Biochemist: The target is an HNH nuclease domain-containing protein from Bacillota, possibly just one domain of it: MPRKSKNKFNIHGDIISIMREGWEQMAFATYREDYYEELSTHTWTLSNGYPTNATLGGGLHRYMMAKWYGDDVLRDLTEKGYVVDHMNNDHMDCRISNLEFLKHNRNVAKRTVFG

The starting binder is a nanobody: QVQLQESGGGLVMTGGSLRLSCAVSGRSLDLFDVAWFRQAPGKEREFVSGMMGSSGSTYSADSVKDRFTISRDKTKNTVYLQMNSLKPEDTAVYYCAAGVPSARRLIRSPEDAAYWGQGTQVTVSS

The predicted pose of the binder on its target:
């Protein structure tokens, strides 16, 4: 039976907004019917600035990529040294349009790139 | 489990045509950017043509863009490379590749892909 989450969830088009008392900003995810009940019946907390739930495997950004591409794809790419990166550097923004797999050493190179 | 299998290679005369197939299993090909690469003897694996999974938009290396067309059939979960006006320099092993889409990069180098087929030989004779 679903547990009631301590977050407040709203759906606006294909965007899920996620809030909790004490947060300074909302988190965002992409809506899709197949996982929304699971996502919205668990409590997401902040851990080092990342929305996180241990039962669902950790960070919301990784949860989203696992649901969108498959658990096997997330595992395969993690083993090949990829991380899930937030393109706008806002760790609260876990919409699929803002997430990508990025090779870990390329994250370091990103910090050193100058025009 | 994402797997790629190429087929359709063979021997063809200069000026001829050939269509390669890449069957994708495990996941819908729409979730992935896909691309064809080729490797001639003694050379590095090089980009040929690619397709963005979300939009179906295509892009090709300048050397083939007027002769080769990438396409897909979603019902068969299969990607194709139509090769026309073949030249001896097109002789190579052709590889199908797939990667998860990136807003920052298309698949253009081997390191951009996460999944690879085993390859199919194309030989273009004079």
């Amino acid at each position: 039976m679903p547990r009631k989450s301590k977050n407040k969830f709203n759906i606006h088009g294909d965007i899920i907004s996620i809030m909790r008392e004490g947060w300074e900003q909302m988190a965002f995810a992409t809506y899709r019917e197949d996982y929304y009940e699971e996502l919205s019946t668990h409590t997401w907390t902040l851990s080092n600035g990342y929305p996180t739930n241990a039962t669902l495997g950790g960070g919301l950004h990784r949860y989203m990529m696992a649901k969108w591409y498959g658990d096997d794809v997330l595992r395969d790419l993690t083993e090949k040294g990829y991380v899930v990166d937030h393109m706008n550097n806002d760790h609260m923004d876990c919409r699929i349009s803002n997430l990508e797999f990025l090779k870990h050493n390329r994250n370091v190179a990103k910090r050193t790139v100058f025009g | 489990q994402v797997q790629l299998q190429e087929s359709g290679g063979g021997l063809v005369m200069t000026g001829g045509s050939l269509r390669l197939s890449c069957a994708v299993s495990g996941r819908s090909l729409d979730l992935f950017d896909v691309a064809w690469f080729r490797q001639a003897p003694g050379k590095e694996r090089e980009f040929v043509s690619g397709m963005m999974g979300s939009s179906g938009s295509t892009y090709s290396a300048d050397s083939v863009k007027d002769r080769f067309t990438i396409s897909r059939d979603k019902t068969k979960n299969t990607v194709y490379l139509q090769m026309n006006s073949l030249k001896p320099e097109d002789t190579a092993v052709y590889y199908c590749a797939a990667g998860v889409p990136s807003a920052r990069r298309l698949i253009r180098s081997p390191e951009d892909a996460a999944y690879w087929g085993q390859g199919t030989q194309v030989t273009v004779s004079s």

How does it sit, numbering each chain sequentially rather than by an antibody scheme?

Structural biologist: All the structures and outcomes here are model predictions, not measurements. The binder's Gln1 backbone hydrogen-bonds to target Asp72, while Arg27 and Leu31 in CDR1 meet target Tyr69, Asp72 and Val73. In CDR3, Val100 and Pro101 cover a hydrophobic patch of target Tyr69, Leu77 and Phe101. Binder Ser102, Arg104 and Tyr115 add hydrogen bonds. This design is our template, the best so far, on which mutants are built.

Biochemist: The first mutant has histidine in place of Ser102 and arginine in place of Glu111. What happens?

Structural biologist: Ser102 hydrogen-bonds to target Glu100, and Glu111 grazes target Tyr82 and Arg106. The pair is computed to be unfavorable, with no reliable binding arrangement. Histidine may crowd the serine's site, or the new arginine may repel target Arg106, but their effects cannot be separated.

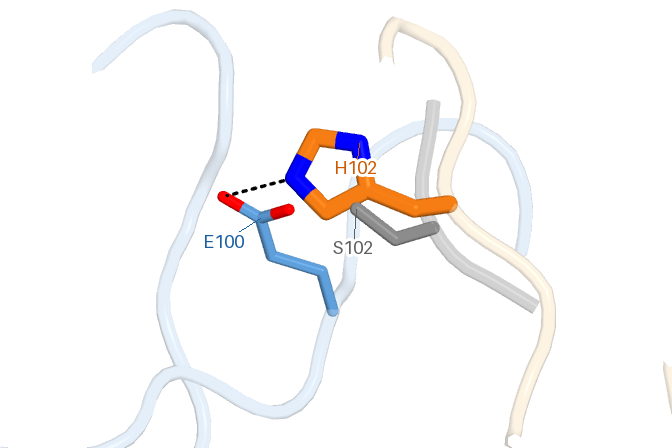
Histidine in place of Ser102 near target Glu100, with the old side chain gray, the new one orange and the target blue. Each close-up shows one of several predicted models, with close polar atoms joined by dashes; some don't hold up in repeat predictions, and the text doesn't count them.

Biochemist: What about tyrosine in place of Leu31?

Structural biologist: Leu31 rests against target Tyr69. By the score, this mutant is level with the template, which stays. Tyrosine keeps that contact, while Ser102 gains contacts with target Glu100 and the Phe101 backbone, and Tyr115 with target Lys80. These additions bring no evident benefit.

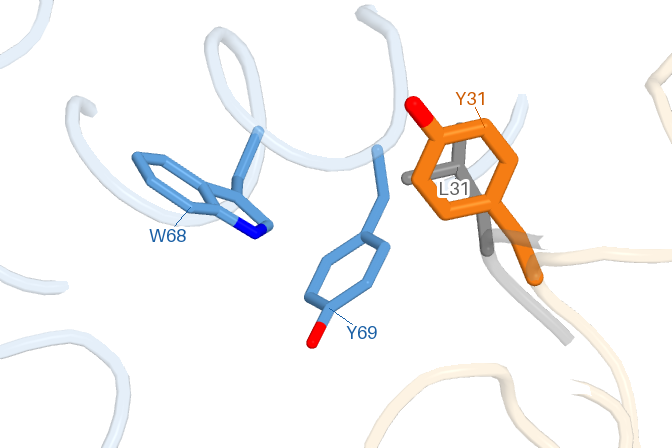
Tyrosine in place of Leu31, with target Trp68 and Tyr69.

Biochemist: And tyrosine in place of Arg27, with serine in place of Tyr115?

Structural biologist: Arg27 forms a salt bridge with target Asp72 and leans on Val73; Tyr115 hydrogen-bonds to target Asp76. The mutant is expected to be a weaker binder, and its placement is uncertain. Either substitution could deprive an acidic target residue of its partner.

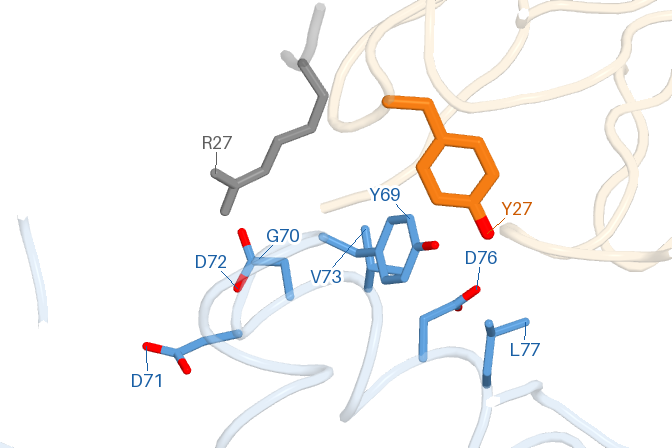
Tyrosine in place of Arg27, with target residues including Asp72, Val73 and Asp76.

Biochemist: How does lysine in place of Arg104 fare?

Structural biologist: Arg104 lies against target Met87 and hydrogen-bonds to its backbone. The substitution is computed to be about neutral and is not kept. Lysine finds no lasting contact, which suggests that the Met87 interactions contribute little in this pose.

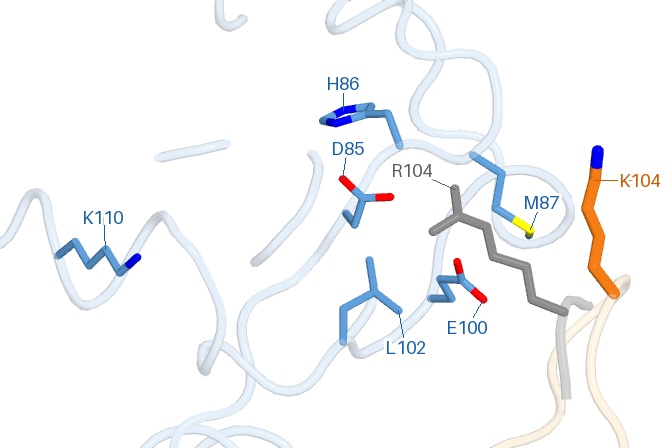
Lysine in place of Arg104, with target residues including Asp85, Met87 and Glu100.

Biochemist: What does glycine in place of Arg27 do?

Structural biologist: It removes the side chain that reaches target Asp72 and Val73. The result is inferior by the score and has no convincing pose. This isolates position 27: the lost salt bridge and packing probably matter, although glycine may also loosen the loop.

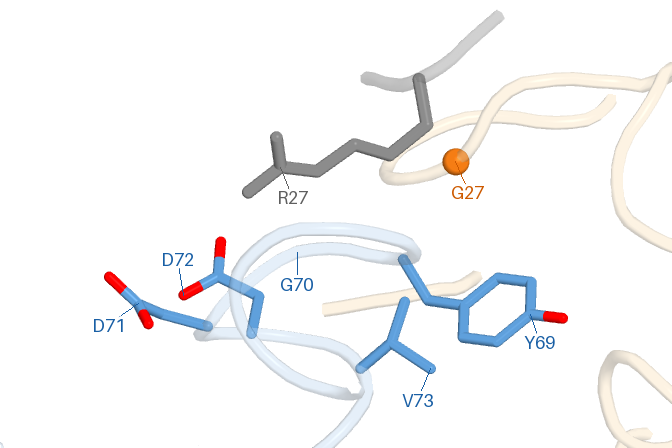
Glycine in place of Arg27, beside target Tyr69 through Val73.

Biochemist: And aspartate in place of Arg27?

Structural biologist: That reverses the charge paired with target Asp72. It is computed to be unfavorable, and the binder cannot be placed with confidence. Repulsion is plausible, but given the glycine result, losing arginine may be explanation enough.

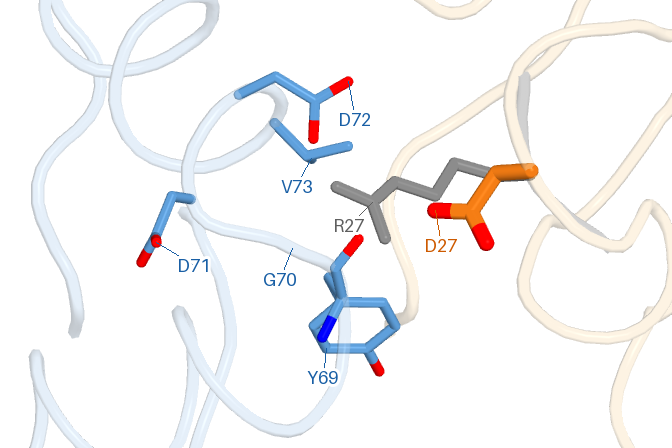
Aspartate in place of Arg27, laid onto the template's pose beside target Tyr69 through Val73.

Biochemist: Suppose we have isoleucine in place of Leu31 and leucine in place of Arg104?

Structural biologist: The original residues touch target Tyr69 and Met87, respectively. A weaker binder is expected, with no dependable pose to inspect. Since lysine is tolerated at 104, the cost might come from removing the positive charge there, or from isoleucine's different branching at 31.

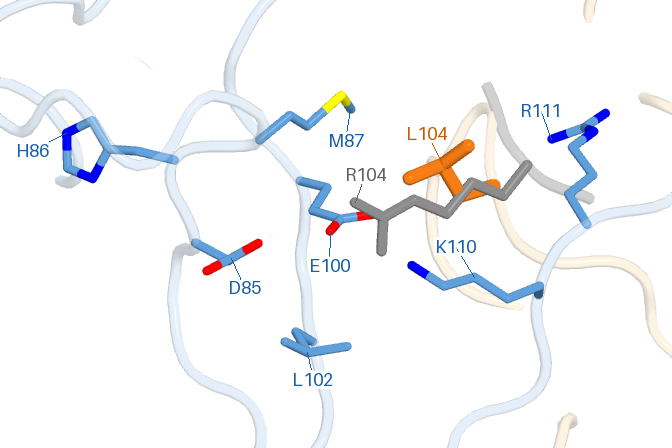
Leucine in place of Arg104, with target residues including Asp85, Met87 and Glu100.

Biochemist: What about tyrosine in place of Arg105?

Structural biologist: Arg105, in CDR3, has no consistent contact with the target. This mutant is superior by the score and becomes the template. Tyr105 packs against target Arg106 and Val108, the pose shifts, and binder Arg104 stops packing against target Met87. The gain may reflect the new packing, or the removal of a positive charge near a basic stretch of the target.

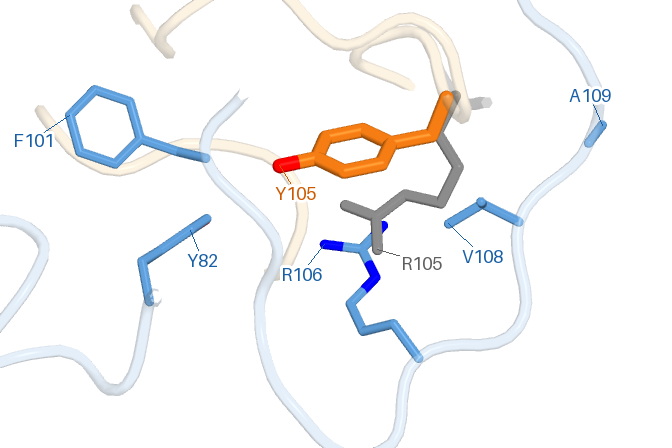
Tyrosine in place of Arg105, with the old binder laid onto the new pose near target Tyr82, Arg106 and Val108.

Biochemist: With Tyr105 carried forward, what does methionine in place of Arg104 do?

Structural biologist: Arg104 now forms salt bridges with target Asp85 and Glu100, also packing against the latter. The substitution is computed to be unfavorable. Methionine only brushes target Glu100, Lys110 and Arg111. Tyr105 loses target Val108, though the binder's Ala114 backbone gains a hydrogen bond to target Lys80. A long neutral side chain apparently cannot replace a cation beside these acids.

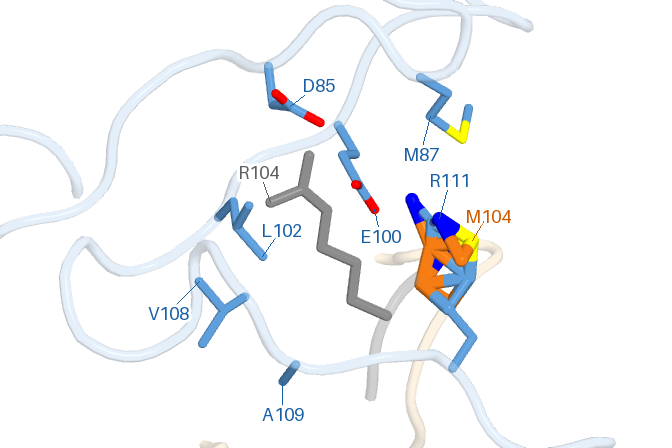
Methionine in place of Arg104, with target residues including Asp85, Glu100 and Arg111.

Biochemist: And phenylalanine in place of Tyr105?

Structural biologist: Tyr105 lies against target Arg106 and Val108. Predicted binding is about unchanged, so tyrosine stays. Phenylalanine retains the contact with target Arg106, suggesting that the hydroxyl and the Val108 contact are dispensable.

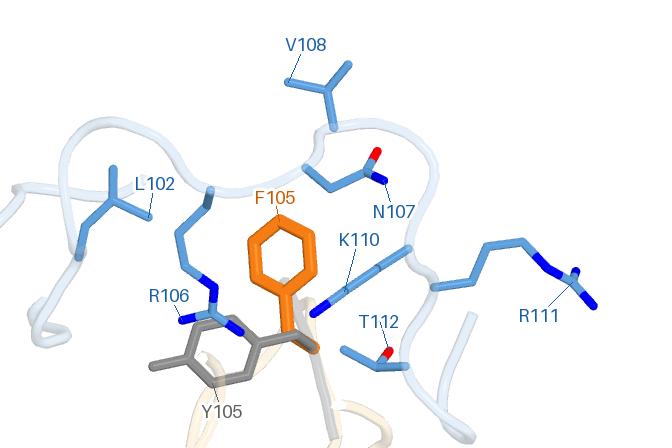
Phenylalanine in place of Tyr105, with target residues including Arg106 and Val108.

Biochemist: How does tyrosine in place of Leu31 fare on this template?

Structural biologist: Leu31 still contacts target Tyr69. This time the mutant is expected to be a much weaker binder, and no trustworthy pose emerges. Perhaps the shifted binder has less room for a large ring. A substitution tolerated in one background need not be tolerated in another.

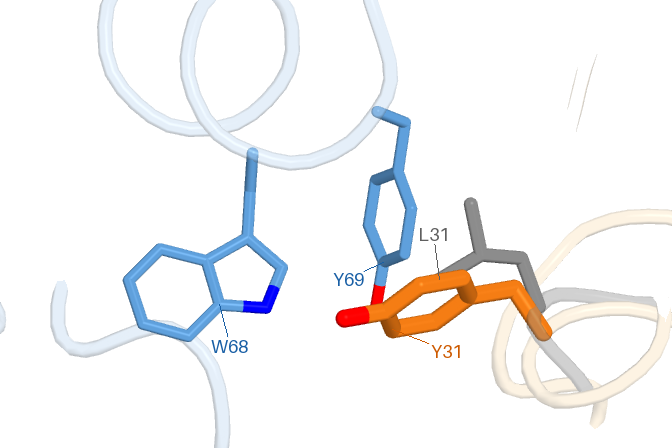
Tyrosine in place of Leu31, beside target Trp68 and Tyr69.

Biochemist: What about glutamine in place of Ala103?

Structural biologist: Ala103, in CDR3, touches target Met87, and its backbone hydrogen-bonds to target Glu100. The mutant roughly ties with the template by the score and is not kept. Glutamine preserves both interactions, and its extra length seems to add nothing.

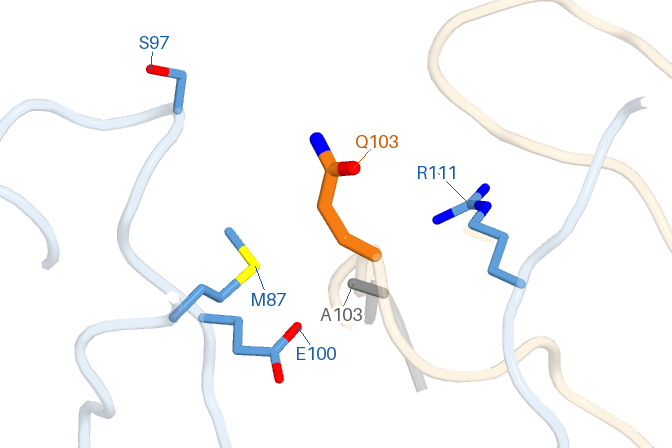
Glutamine in place of Ala103, with target Met87, Ser97, Glu100 and Arg111.

Biochemist: And serine in place of Ala103?

Structural biologist: Starting from the same contacts with target Met87 and Glu100, this substitution is computed to be favorable and joins the template. Serine keeps the backbone bond and adds a side-chain hydrogen bond to target Glu100, giving up Met87. The pose shifts: Ala114 gains a backbone bond to target Lys80, Ser102 loses its bond to target Glu100, and Tyr105 leaves target Val108. A short hydroxyl probably meets the carboxylate in a way that alanine and glutamine do not.

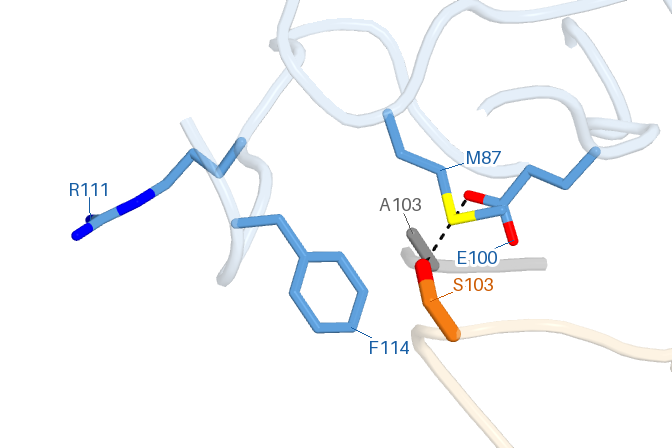
Serine in place of Ala103, with target Met87, Glu100, Arg111 and Phe114.

Biochemist: What happens with asparagine in place of Gly99 and arginine in place of Leu106?

Structural biologist: Neither original CDR3 residue has a stable target contact. The mutant is expected to be a stronger binder, and both substitutions enter the template. Asn99 hydrogen-bonds to target Tyr82, and Arg27 gains packing against target Gly70. The binder's new Arg106 finds no regular partner. The asparagine bond is a tempting explanation, but neither substitution is tested alone.

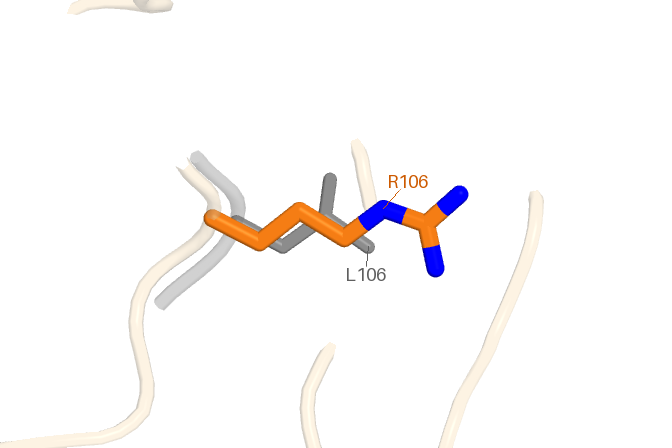
Arginine in place of binder Leu106, with no target residue close enough to be drawn.

Biochemist: How about tyrosine in place of both Arg27 and Arg104?

Structural biologist: Arg27 pairs with target Asp72, touches Gly70 and hydrogen-bonds to the Tyr69 backbone. Arg104 bridges target Asp85 and Glu100 and rests on Leu102. The mutant is far inferior by the score. Tyr27 holds no steady contact, while Tyr104 packs against target Glu100, Leu102 and Lys110. Binder Glu111 also loses a salt bridge to target Arg106. Aromatic packing seemingly cannot repay the lost charge pairs, though each position's share is unknown.

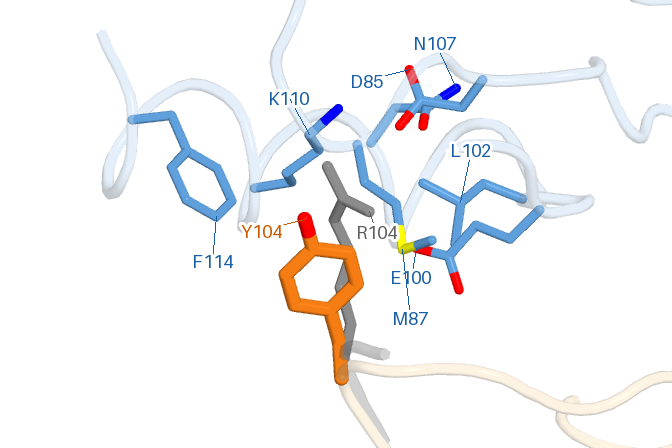
Tyrosine in place of Arg104, with target residues including Asp85, Glu100, Leu102 and Lys110.

Biochemist: And serine in place of Phe32, with threonine in place of Val100?

Structural biologist: Phe32, in CDR1, just skims target Val73, whereas Val100 nestles among target Tyr69, Leu77 and Phe101. The pair is computed to be strongly unfavorable, leaving the pose unresolved. Threonine would bring a hydroxyl into a hydrophobic patch, and losing phenylalanine might disturb the binder's own loop packing.

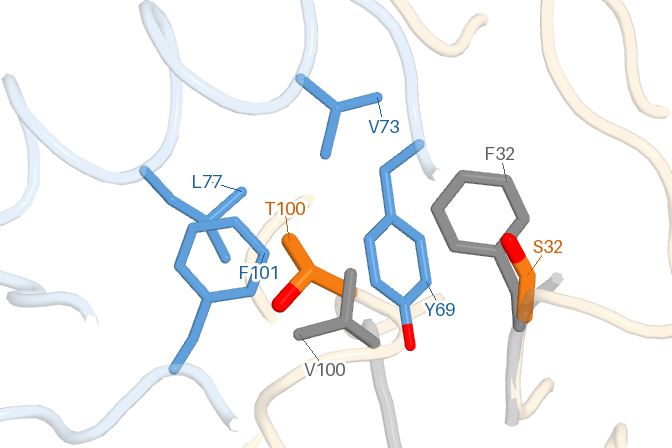
Threonine in place of Val100 and serine in place of Phe32, laid onto the template's pose near target Tyr69, Val73, Leu77 and Phe101.

Biochemist: What about isoleucine in place of Leu31 and glutamate in place of Phe32?

Structural biologist: Leu31 sits against target Tyr69, and Phe32 lightly contacts target Val73. This mutant is expected to be a far weaker binder and has no reliable placement. Isoleucine may fit poorly, or glutamate may be unwelcome near the target's acidic helix.

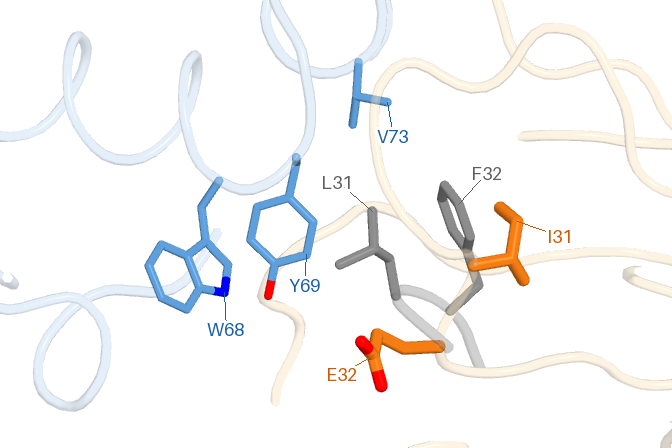
Isoleucine in place of Leu31 and glutamate in place of Phe32, laid onto the template's pose near target Trp68, Tyr69 and Val73.

Biochemist: And histidine in place of Leu31, with lysine in place of Tyr105?

Structural biologist: Leu31 contacts target Tyr69, while Tyr105 now only grazes target Tyr82, Arg106 and Lys110. By the score, the mutant is greatly inferior. His31 still meets target Tyr69, but Lys105 has no lasting partner, and binder Glu111 and Asp112 lose their salt bridges to target Arg106. A cation at 105 may disturb that pairing, although histidine could also contribute.

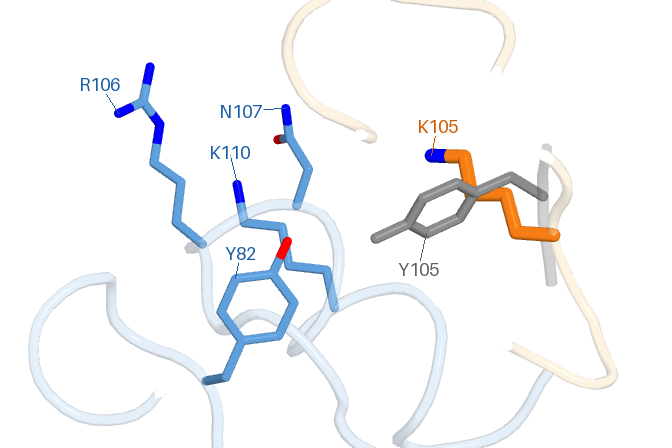
Lysine in place of Tyr105, with target Tyr82, Arg106, Asn107 and Lys110.

Biochemist: Which design comes out best overall?

Structural biologist: The template with this sequence: QVQLQESGGGLVMTGGSLRLSCAVSGRSLDLFDVAWFRQAPGKEREFVSGMMGSSGSTYSADSVKDRFTISRDKTKNTVYLQMNSLKPEDTAVYYCAANVPSSRYRIRSPEDAAYWGQGTQVTVSS

It carries Asn99, Ser103, Tyr105 and Arg106. It is far superior to the start by the score, and its interface is predicted with confidence.

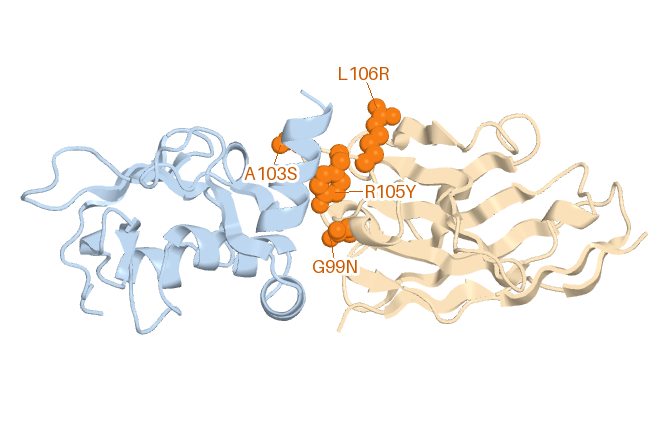
The whole final complex, with the target pale blue, the binder pale orange and side chains that differ from the start as orange spheres.

Biochemist: So what does this target want from a binder?

Structural biologist: The predictions favor a hydrophobic center flanked by matched charges. Binder Leu31, Val100 and Pro101 cover the patch formed by target Tyr69, Leu77 and Phe101. Arginine at 27 suits target Asp72, and arginine at 104 suits target Asp85 and Glu100. Binder Glu111 and Asp112 pair with target Arg106, and Tyr115 meets target Asp76 and Leu77, although no single substitution tests those contacts.

They also favor a small hydroxyl at 103 for target Glu100, and an uncharged aromatic ring at 105. Asparagine at 99, reaching target Tyr82, is supported only together with arginine at binder position 106.

The predictions argue against removing the positive charge at 27 or 104, placing one at 105, or enlarging Leu31 once the pose has shifted. More tentatively, because the evidence comes from paired substitutions, they disfavor polar side chains at binder positions 31, 32 and 100.